Designing a nanobody against a DUF4391 domain-containing protein

The target is a DUF4391 domain-containing protein from Siminovitchia fortis, possibly a single domain of it.

Target sequence: FSQTQLYQRLEPFLYLVTRFYFRNSGLFEIKDDEGEIYKLQQEQKKQLDFGEKMELHMKIKRLEQQITSKLEKIKELC

Starting nanobody, numbered sequentially along the chain: QVQLVESGGGLVQAGGSLTLSCVASGRTFSRYTMGWFRQAPGKEREFVAAITSGDGDTNYADSVKGRFTISRDDAKNTVYLQMNSLKPEETAVYYCAADLSGFVLEEPNFYDYWGQGTQVTVSS

Predicted starting complex, target first:
Amino acid sequence: FSQTQLYQRLEPFLYLVTRFYFRNSGLFEIKDDEGEIYKLQQEQKKQLDFGEKMELHMKIKRLEQQITSKLEKIKELC
Amino acid sequence: QVQLVESGGGLVQAGGSLTLSCVASGRTFSRYTMGWFRQAPGKEREFVAAITSGDGDTNYADSVKGRFTISRDDAKNTVYLQMNSLKPEETAVYYCAADLSGFVLEEPNFYDYWGQGTQVTVSS
Repeated sequence: FSQTQLYQRLEPFLYLVTRFYFRNSGLFEIKDDEGEIYKLQQEQKKQLDFGEKMELHMKIKRLEQQITSKLEKIKELC
Repeated sequence: QVQLVESGGGLVQAGGSLTLSCVASGRTFSRYTMGWFRQAPGKEREFVAAITSGDGDTNYADSVKGRFTISRDDAKNTVYLQMNSLKPEETAVYYCAADLSGFVLEEPNFYDYWGQGTQVTVSS
């Protein structure tokens, strides 16, 4: 039998399992990114130098963009 | 990721008081530095006040120090601007803004999230 025929028989279950797995993996990555933002915010508060504060701000912005992108991917899987 | 909705604007006489509110929806309000900006017709948007996440450090434009007070209630996802002793030149659209920085930013271009604005008109 072909892979297409097997997939069609299992597709409802594979669809649910695959989407559940990737959705949860993406949510875990987002949780990690949010934790890193928090650490950077705390480090940012400790810095006295404006240049150092701005370097950390740029890292926070990059992480925020990554979270936004991952949320859009998760939205497509739902 | 964050939606901001201002309220509390309106018409007030010079010397009067007004409280603006900004309610945030979306993710983790407590991690956002919140700011108030204003824009009068024909002028650029200018900084009014901001309050940081966590420690709640505040900063004010010189023109409003002693008259305006910014505060936040993380349980209600709300930031407030208490405006006292209002002057006619403070007539403007007031905007709420949010950013994930851990310190106060006065430059509006650093803030990624903005509300629609609420009109404040101070009559003489």

All structures and binding effects here are computed predictions that only experiments could confirm.

1. What does D55R/F110Q, in the nanobody's CDR2 and CDR3 loops, do to the starting design? The mutant is predicted to bind more weakly. It reverses one charge and trades an aromatic ring for a polar amide. Neither design is placed on the target with confidence, so contacts cannot explain the difference. The starting design remains the running best.

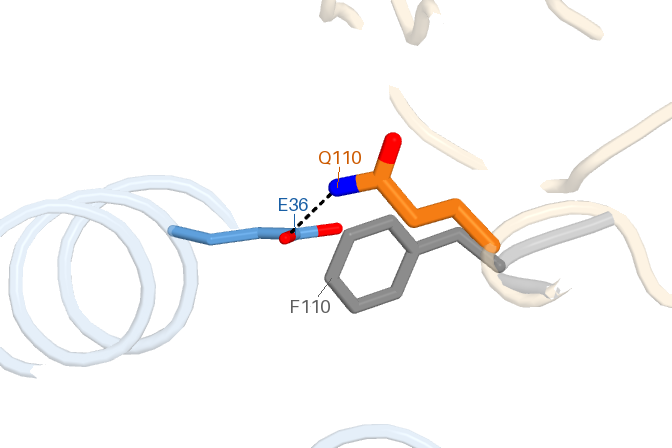
F110Q near target Glu36, with the old binder laid onto the new pose; close-ups show the old side chain in gray, the new one in orange and target residues in blue. Each close-up shows one of several predicted models, with close polar atoms joined by dashes; the text counts only contacts that most of the models share.

2. How does G102D/D112S, both in CDR3, compare? Predicted binding is tighter, and this becomes the running best. A credible pose now appears: Asp102 makes a backbone hydrogen bond to target Gln44 and a salt bridge with target Lys45, while Ser112 hydrogen-bonds to target Lys61. Both substitutions plausibly help anchor the loop, though their shares cannot be separated.

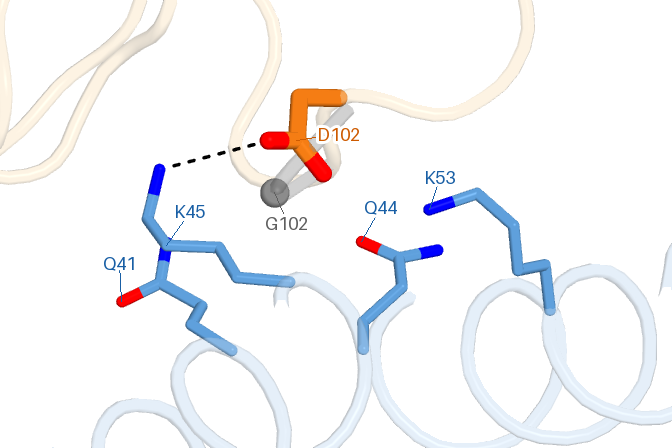
G102D with target Gln41, Gln44, Lys45 and Lys53.

3. What follows from R31L in CDR1? The mutant is predicted to bind more tightly and is carried forward. Leu31 gives up arginine's hydrogen bond to the backbone of target Glu34 and packs against that residue instead, still touching target Tyr38 and keeping its backbone bond to target Gln41. A compact nonpolar group seems to suit this patch. Elsewhere, binder Thr28 gains a hydrogen bond to Glu34 and binder Gln1 leaves target Leu71. Binder Asp55 and Asp102 now pack on target Lys45, with Asp102 losing its salt bridge.

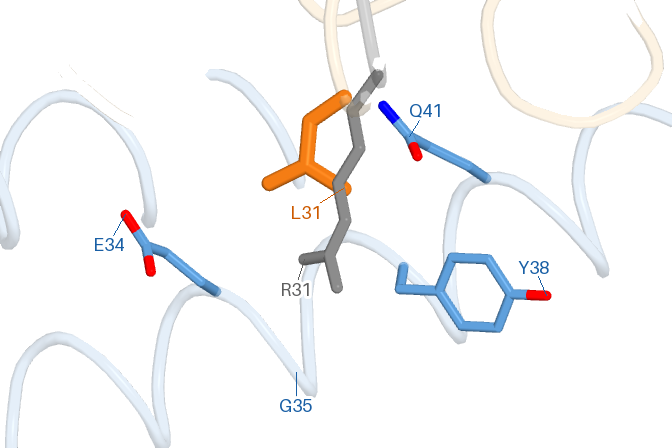
R31L with target Glu34, Gly35, Tyr38 and Gln41.

4. What is the effect of S112M? Predicted binding weakens, so Ser112 stays. Its hydroxyl hydrogen-bonds to target Lys61, whereas methionine only grazes Lys61 and target Glu64, probably a poor exchange beside two charged residues. Binder Asp55 also loses its packing on target Lys45.

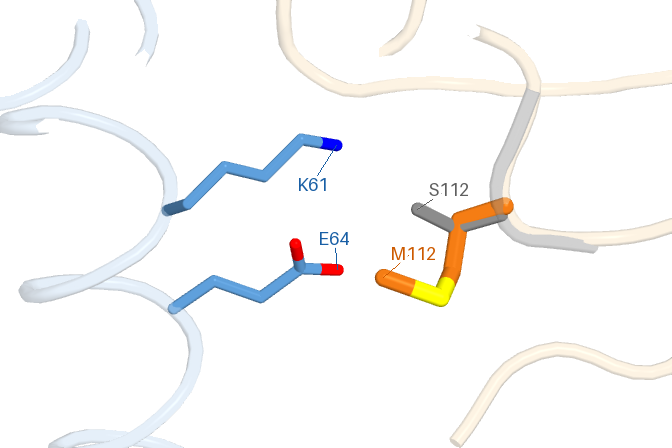
S112M with target Lys61 and Glu64.

5. How does S101Y in CDR3 fare? This mutant is predicted to bind much more weakly and is dropped. Ser101 hydrogen-bonds to the target's Gln44 and His57 and also packs against His57. With tyrosine, no reliable pose is found. It too has a hydroxyl, but its ring is probably too large for the space serine occupies.

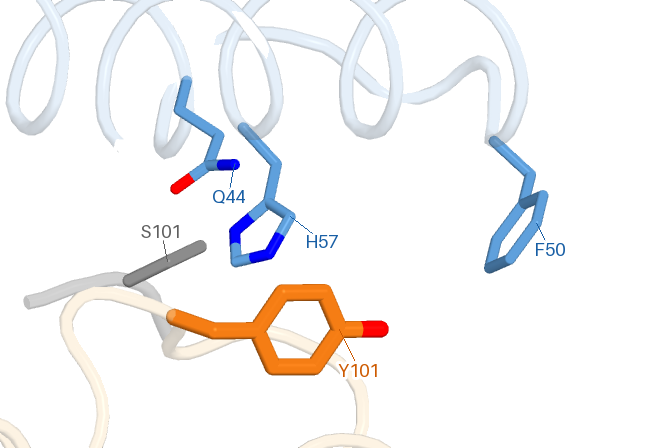
S101Y with target Gln44, Phe50 and His57.

6. What happens with T52V/F110Y, in CDR2 and CDR3? The pair is predicted to bind more tightly and joins the running best. One substitution removes a hydroxyl and the other adds one. Before and after, position 52 only brushes target Lys45 and position 110 only brushes target His57, while binder Asp55 and Asp102 lose their packing on Lys45. The contacts do not explain the gain.

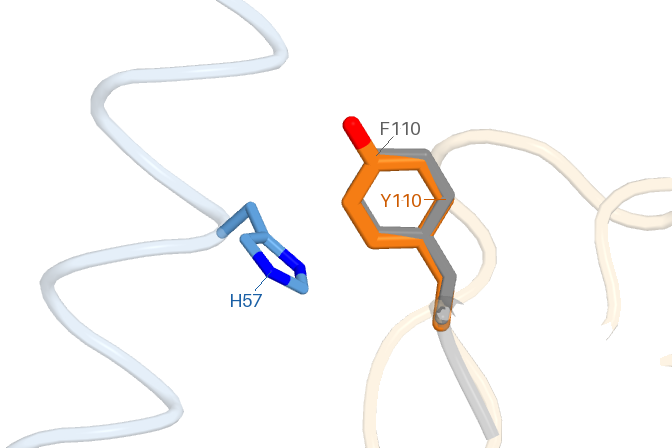
F110Y with target His57.

7. Does Y110N change the picture? The prediction is weaker binding, and Tyr110 is kept. Asparagine lightly touches the target's His57 and Lys61, much as tyrosine does His57. The ring may help support the shape of CDR3, but these faint contacts give no clear answer.

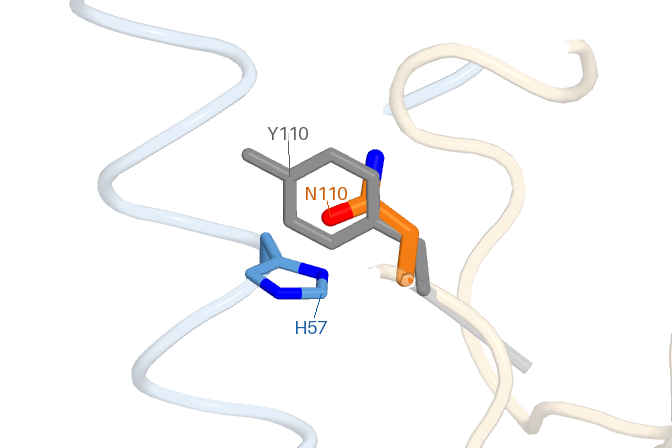
Y110N with target His57.

8. What comes of R27A/S101P, in CDR1 and CDR3? Predicted binding is much weaker, and the pair is set aside. The mutant has no dependable pose. Alanine cannot reproduce Arg27's salt bridge to target Glu34 or its reach to target Ile30 and Leu71. Proline lacks the hydroxyl of Ser101, the partner of target Gln44 and His57, and constrains the backbone. Either substitution could be responsible.

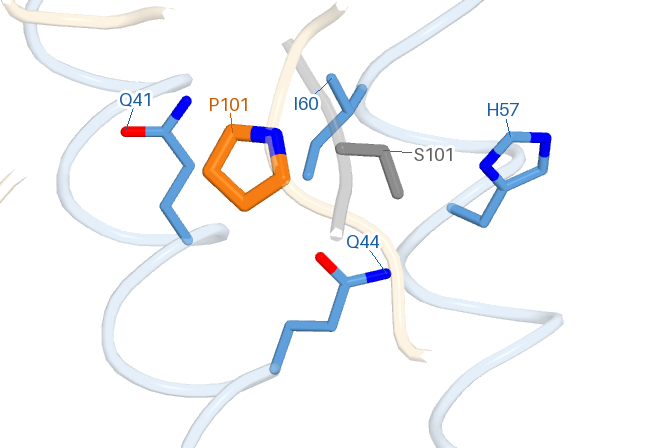
S101P with target Gln41, Gln44, His57 and Ile60, the mutant laid onto the earlier design's pose.

9. Where does G54Q/S112E, in CDR2 and CDR3, land? It is predicted to bind about as tightly as the running best, which stays in place. Gly54 hardly reaches target Lys45, while Gln54 packs on target Tyr38 and hydrogen-bonds to target Gln41. Glu112 replaces serine's hydrogen bond to target Lys61 with a salt bridge, but also sits near the like charge of target Glu64. That repulsion may offset the added contacts.

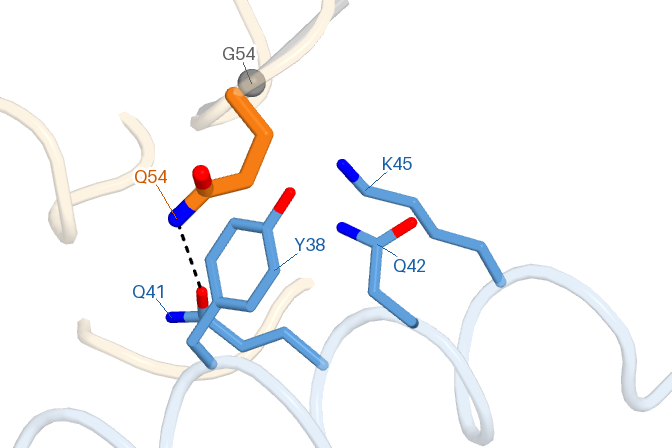
G54Q with target Tyr38, Gln41, Gln42 and Lys45.

10. How does CDR3 respond to S101H/F103R? The mutant is predicted to bind much more weakly and is not kept. Its position on the target becomes uncertain. Histidine puts a ring in place of the small Ser101, and arginine brings a positive charge to where Phe103 packs on the target's Phe50, Lys53, Met54 and His57. Crowding, lost nonpolar packing and repulsion from Lys53 are all possible causes.

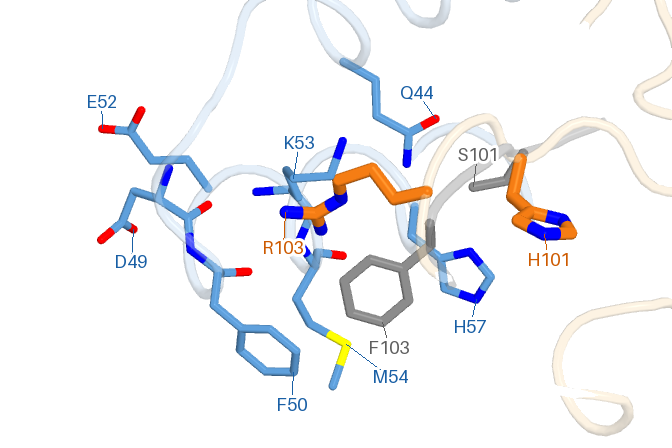
S101H/F103R with target Gln44, Phe50, Lys53, Met54 and His57, the mutant laid onto the earlier design's pose.

11. What about L31F/Y110H? Much weaker binding is predicted, so the running best stands. Like leucine, Phe31 packs on the target's Glu34 and Tyr38 and makes the backbone bond to Gln41. His110 remains marginal, skimming target His57 and now Lys61. Binder Thr28 loses its hydrogen bond to Glu34, and binder Asp102 gains a salt bridge with target Lys53. These modest shifts do not account for so large a drop.

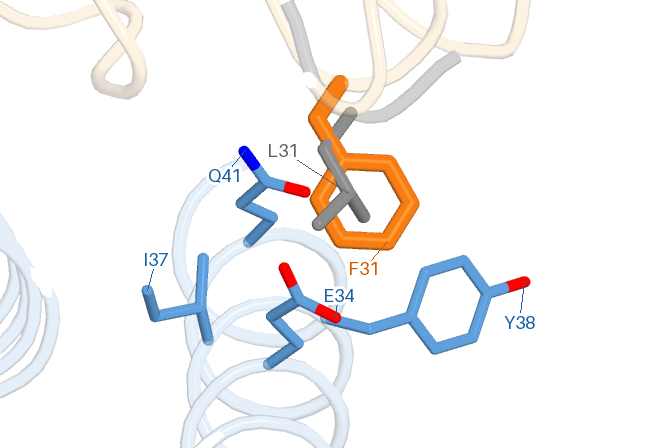
L31F with target Glu34, Ile37, Tyr38 and Gln41.

12. What does G54E/L100Q bring? It is predicted to bind more weakly and goes no further. Glu54 adds packing on target Tyr38, which glycine lacks. Gln100 keeps leucine's backbone bond to target Gln41 and its packing on target Glu64, but loses contact with target Ile37. A polar amide is likely a poorer partner for isoleucine, although Glu54 may share the cost.

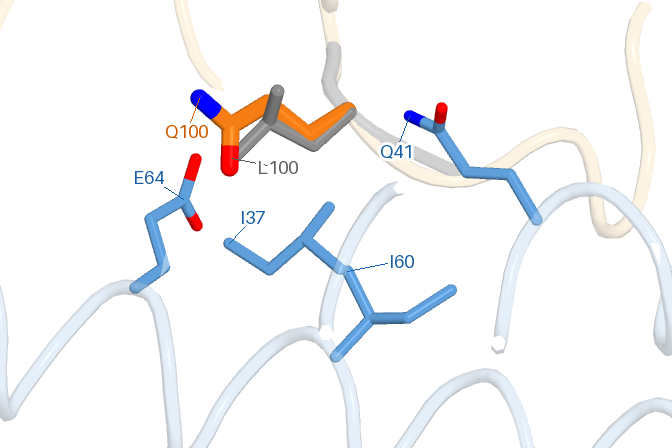
L100Q with target Ile37, Gln41, Ile60 and Glu64.

13. How do the neighboring substitutions D102L/F103Y perform? Together they are predicted to bind more tightly, giving a new running best. Leu102 keeps aspartate's backbone bond to target Gln44 and adds packing on the target's Gln41, Gln44 and Lys45, whose carbon chains can accommodate a nonpolar neighbor. Tyr103 covers the same target residues as phenylalanine: Phe50, Lys53, Met54 and His57. The new packing points to leucine, but neither substitution is tested alone.

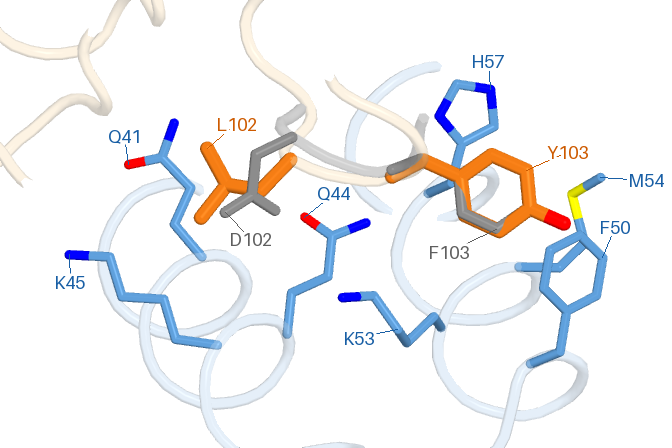
D102L/F103Y with target Gln41, Gln44, Lys45, Phe50, Lys53, Met54 and His57.

14. What is the result of L31Y? Predicted binding becomes much weaker, and Leu31 stays. Leucine rests against the target's Glu34 and Tyr38, whereas the tyrosine mutant cannot be placed with confidence. Taken with the earlier mutant containing Phe31, this suggests that a broad, rigid ring fits poorly here.

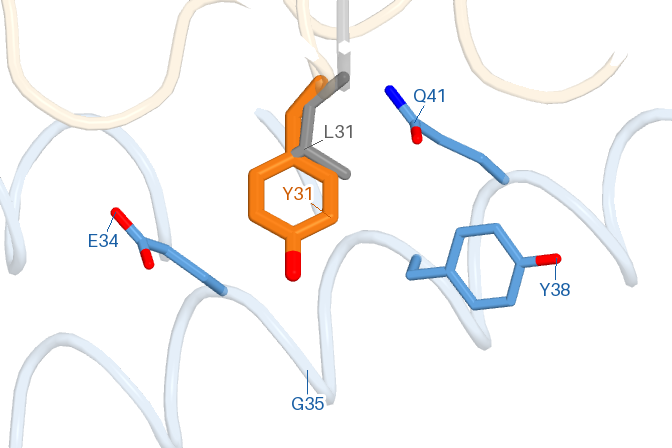
L31Y with target Glu34, Gly35, Tyr38 and Gln41.

15. How does L31I/L102G measure up? The mutant is predicted to bind more weakly, so both leucines remain. The backbone bonds survive, but Ile31 packs only on target Glu34, losing Tyr38, and Gly102 gives up packing on target Gln41, Gln44 and Lys45. Binder Tyr103 also loses target Phe50. New contacts from binder Val52 to Lys45 and binder Ser101 to target Ile60 apparently do not compensate.

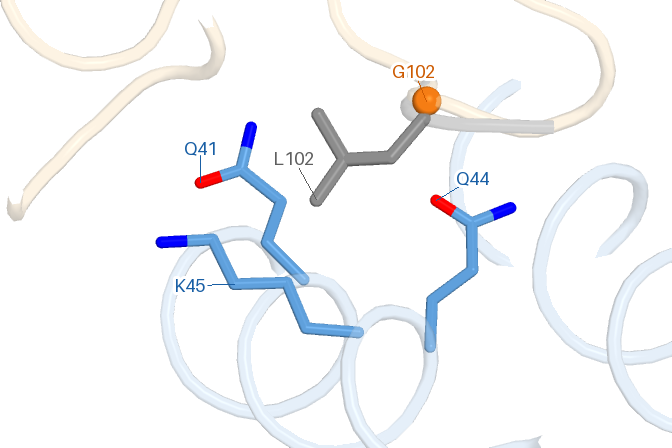
L102G with target Gln41, Gln44 and Lys45.

16. What does R27K do in CDR1? It is predicted to bind much more weakly and is discarded. Arg27 forms a salt bridge with target Glu34 and packs on target Leu71, while lysine makes only glancing contact with the target's Leu27 and Leu71. Since the charge is unchanged, arginine's reach and flat guanidinium group are probably what matter.

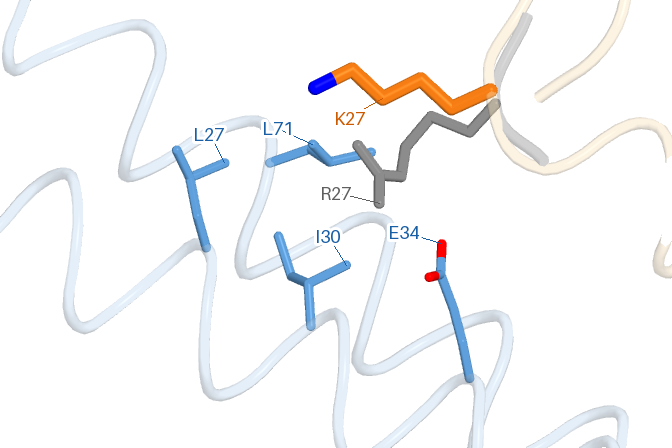
R27K with target Leu27, Ile30, Glu34 and Leu71.

17. What happens with R27N/D99Q, in CDR1 and CDR3? Predicted binding is much weaker, leaving the running best unchanged. Two salt bridges disappear. Asn27 loses arginine's link to target Glu34 and just brushes target Ile67 and Leu71. Gln99 makes no lasting contact, where aspartate pairs with target Lys61. Binder Ser53 also loses its backbone bond to target Lys45. Because a change at position 27 alone can be so costly, the share of D99Q is unknown.

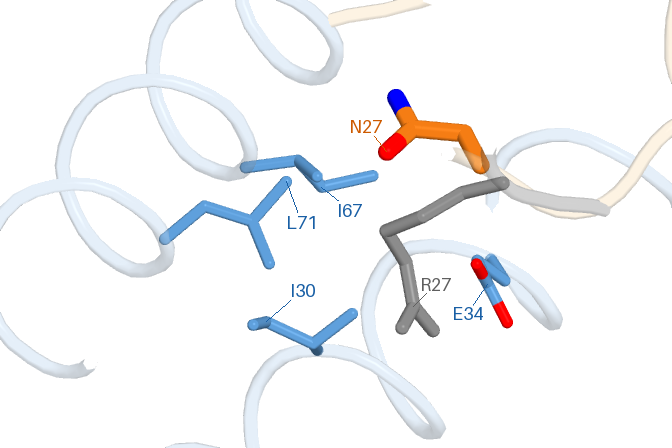
R27N with target Ile30, Glu34, Ile67 and Leu71.

18. What is the effect of T28A in CDR1? The mutant is predicted to bind more tightly and becomes the running best. Alanine loses threonine's hydrogen bond to target Glu34 but still packs against it, and binder Tyr113 gains packing on target Glu64. The hydrogen bond seems dispensable, and a smaller side chain may let the nanobody settle more favorably.

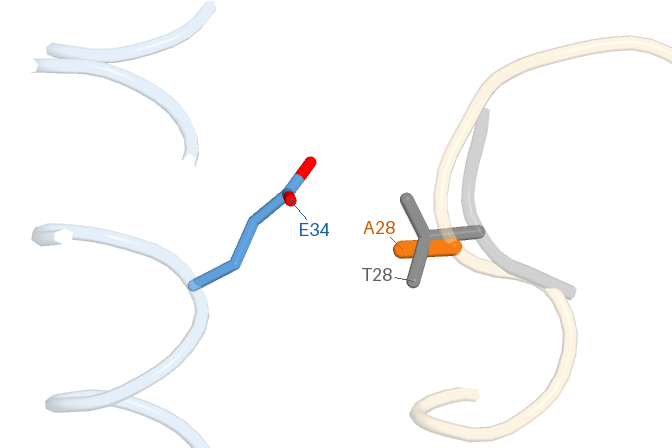
T28A with target Glu34.

That mutant is the best design overall, carrying T28A/R31L/T52V/G102L/F103Y/F110Y/D112S relative to the start. It is predicted to bind much more tightly than the starting nanobody, with moderate confidence in the modelled interface.

Final sequence: QVQLVESGGGLVQAGGSLTLSCVASGRAFSLYTMGWFRQAPGKEREFVAAIVSGDGDTNYADSVKGRFTISRDDAKNTVYLQMNSLKPEETAVYYCAADLSLYVLEEPNYYSYWGQGTQVTVSS

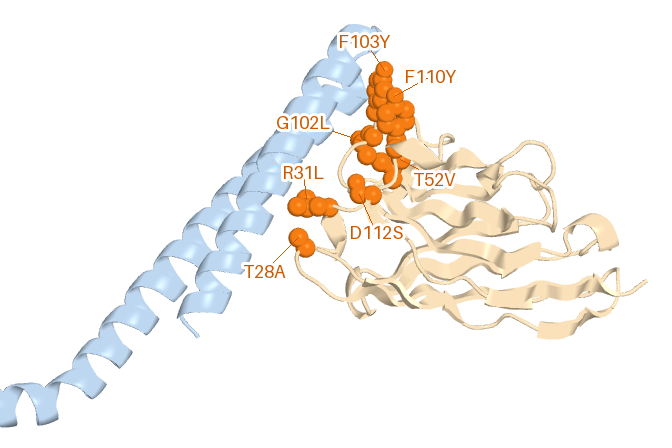
The whole final complex, with the target in pale blue, the binder in pale orange and side chains that differ from the start as orange spheres.

What does this helical target surface want from a binder? In CDR1, the predictions favor arginine at 27, pairing with target Glu34 and lying against target Ile30 and Leu71. They also favor alanine over threonine at 28, and leucine at 31 against target Glu34 and Tyr38. In CDR2, the final model has Ser53 hydrogen-bonding to target Gln41 and Lys45, and Asp55 forming a salt bridge with Lys45, though neither is tested alone.

CDR3 carries much of the interface. Here the predictions favor a small serine at 101, bonding to target Gln44 and His57, between two leucines: Leu100 on target Ile37 and Glu64, and Leu102 on target Gln41 and Lys45. An aromatic ring at 103 covers target Lys53, Met54 and His57. The evidence for positions 100, 102 and 103 comes from paired substitutions. Polar partners complete the site, with Asp99 and Ser112 meeting target Lys61 and Tyr113 meeting target Glu64. Tyrosine is favored over asparagine at 110 despite making little contact.

The predictions argue against replacing Arg27, even with lysine, against rings at 31 or 101, and against methionine at 112. More tentatively, they discourage polar or charged replacements for Leu100 and the ring at 103. Extra contacts alone do not ensure tighter predicted binding, especially when they come with a negative charge beside target Glu64.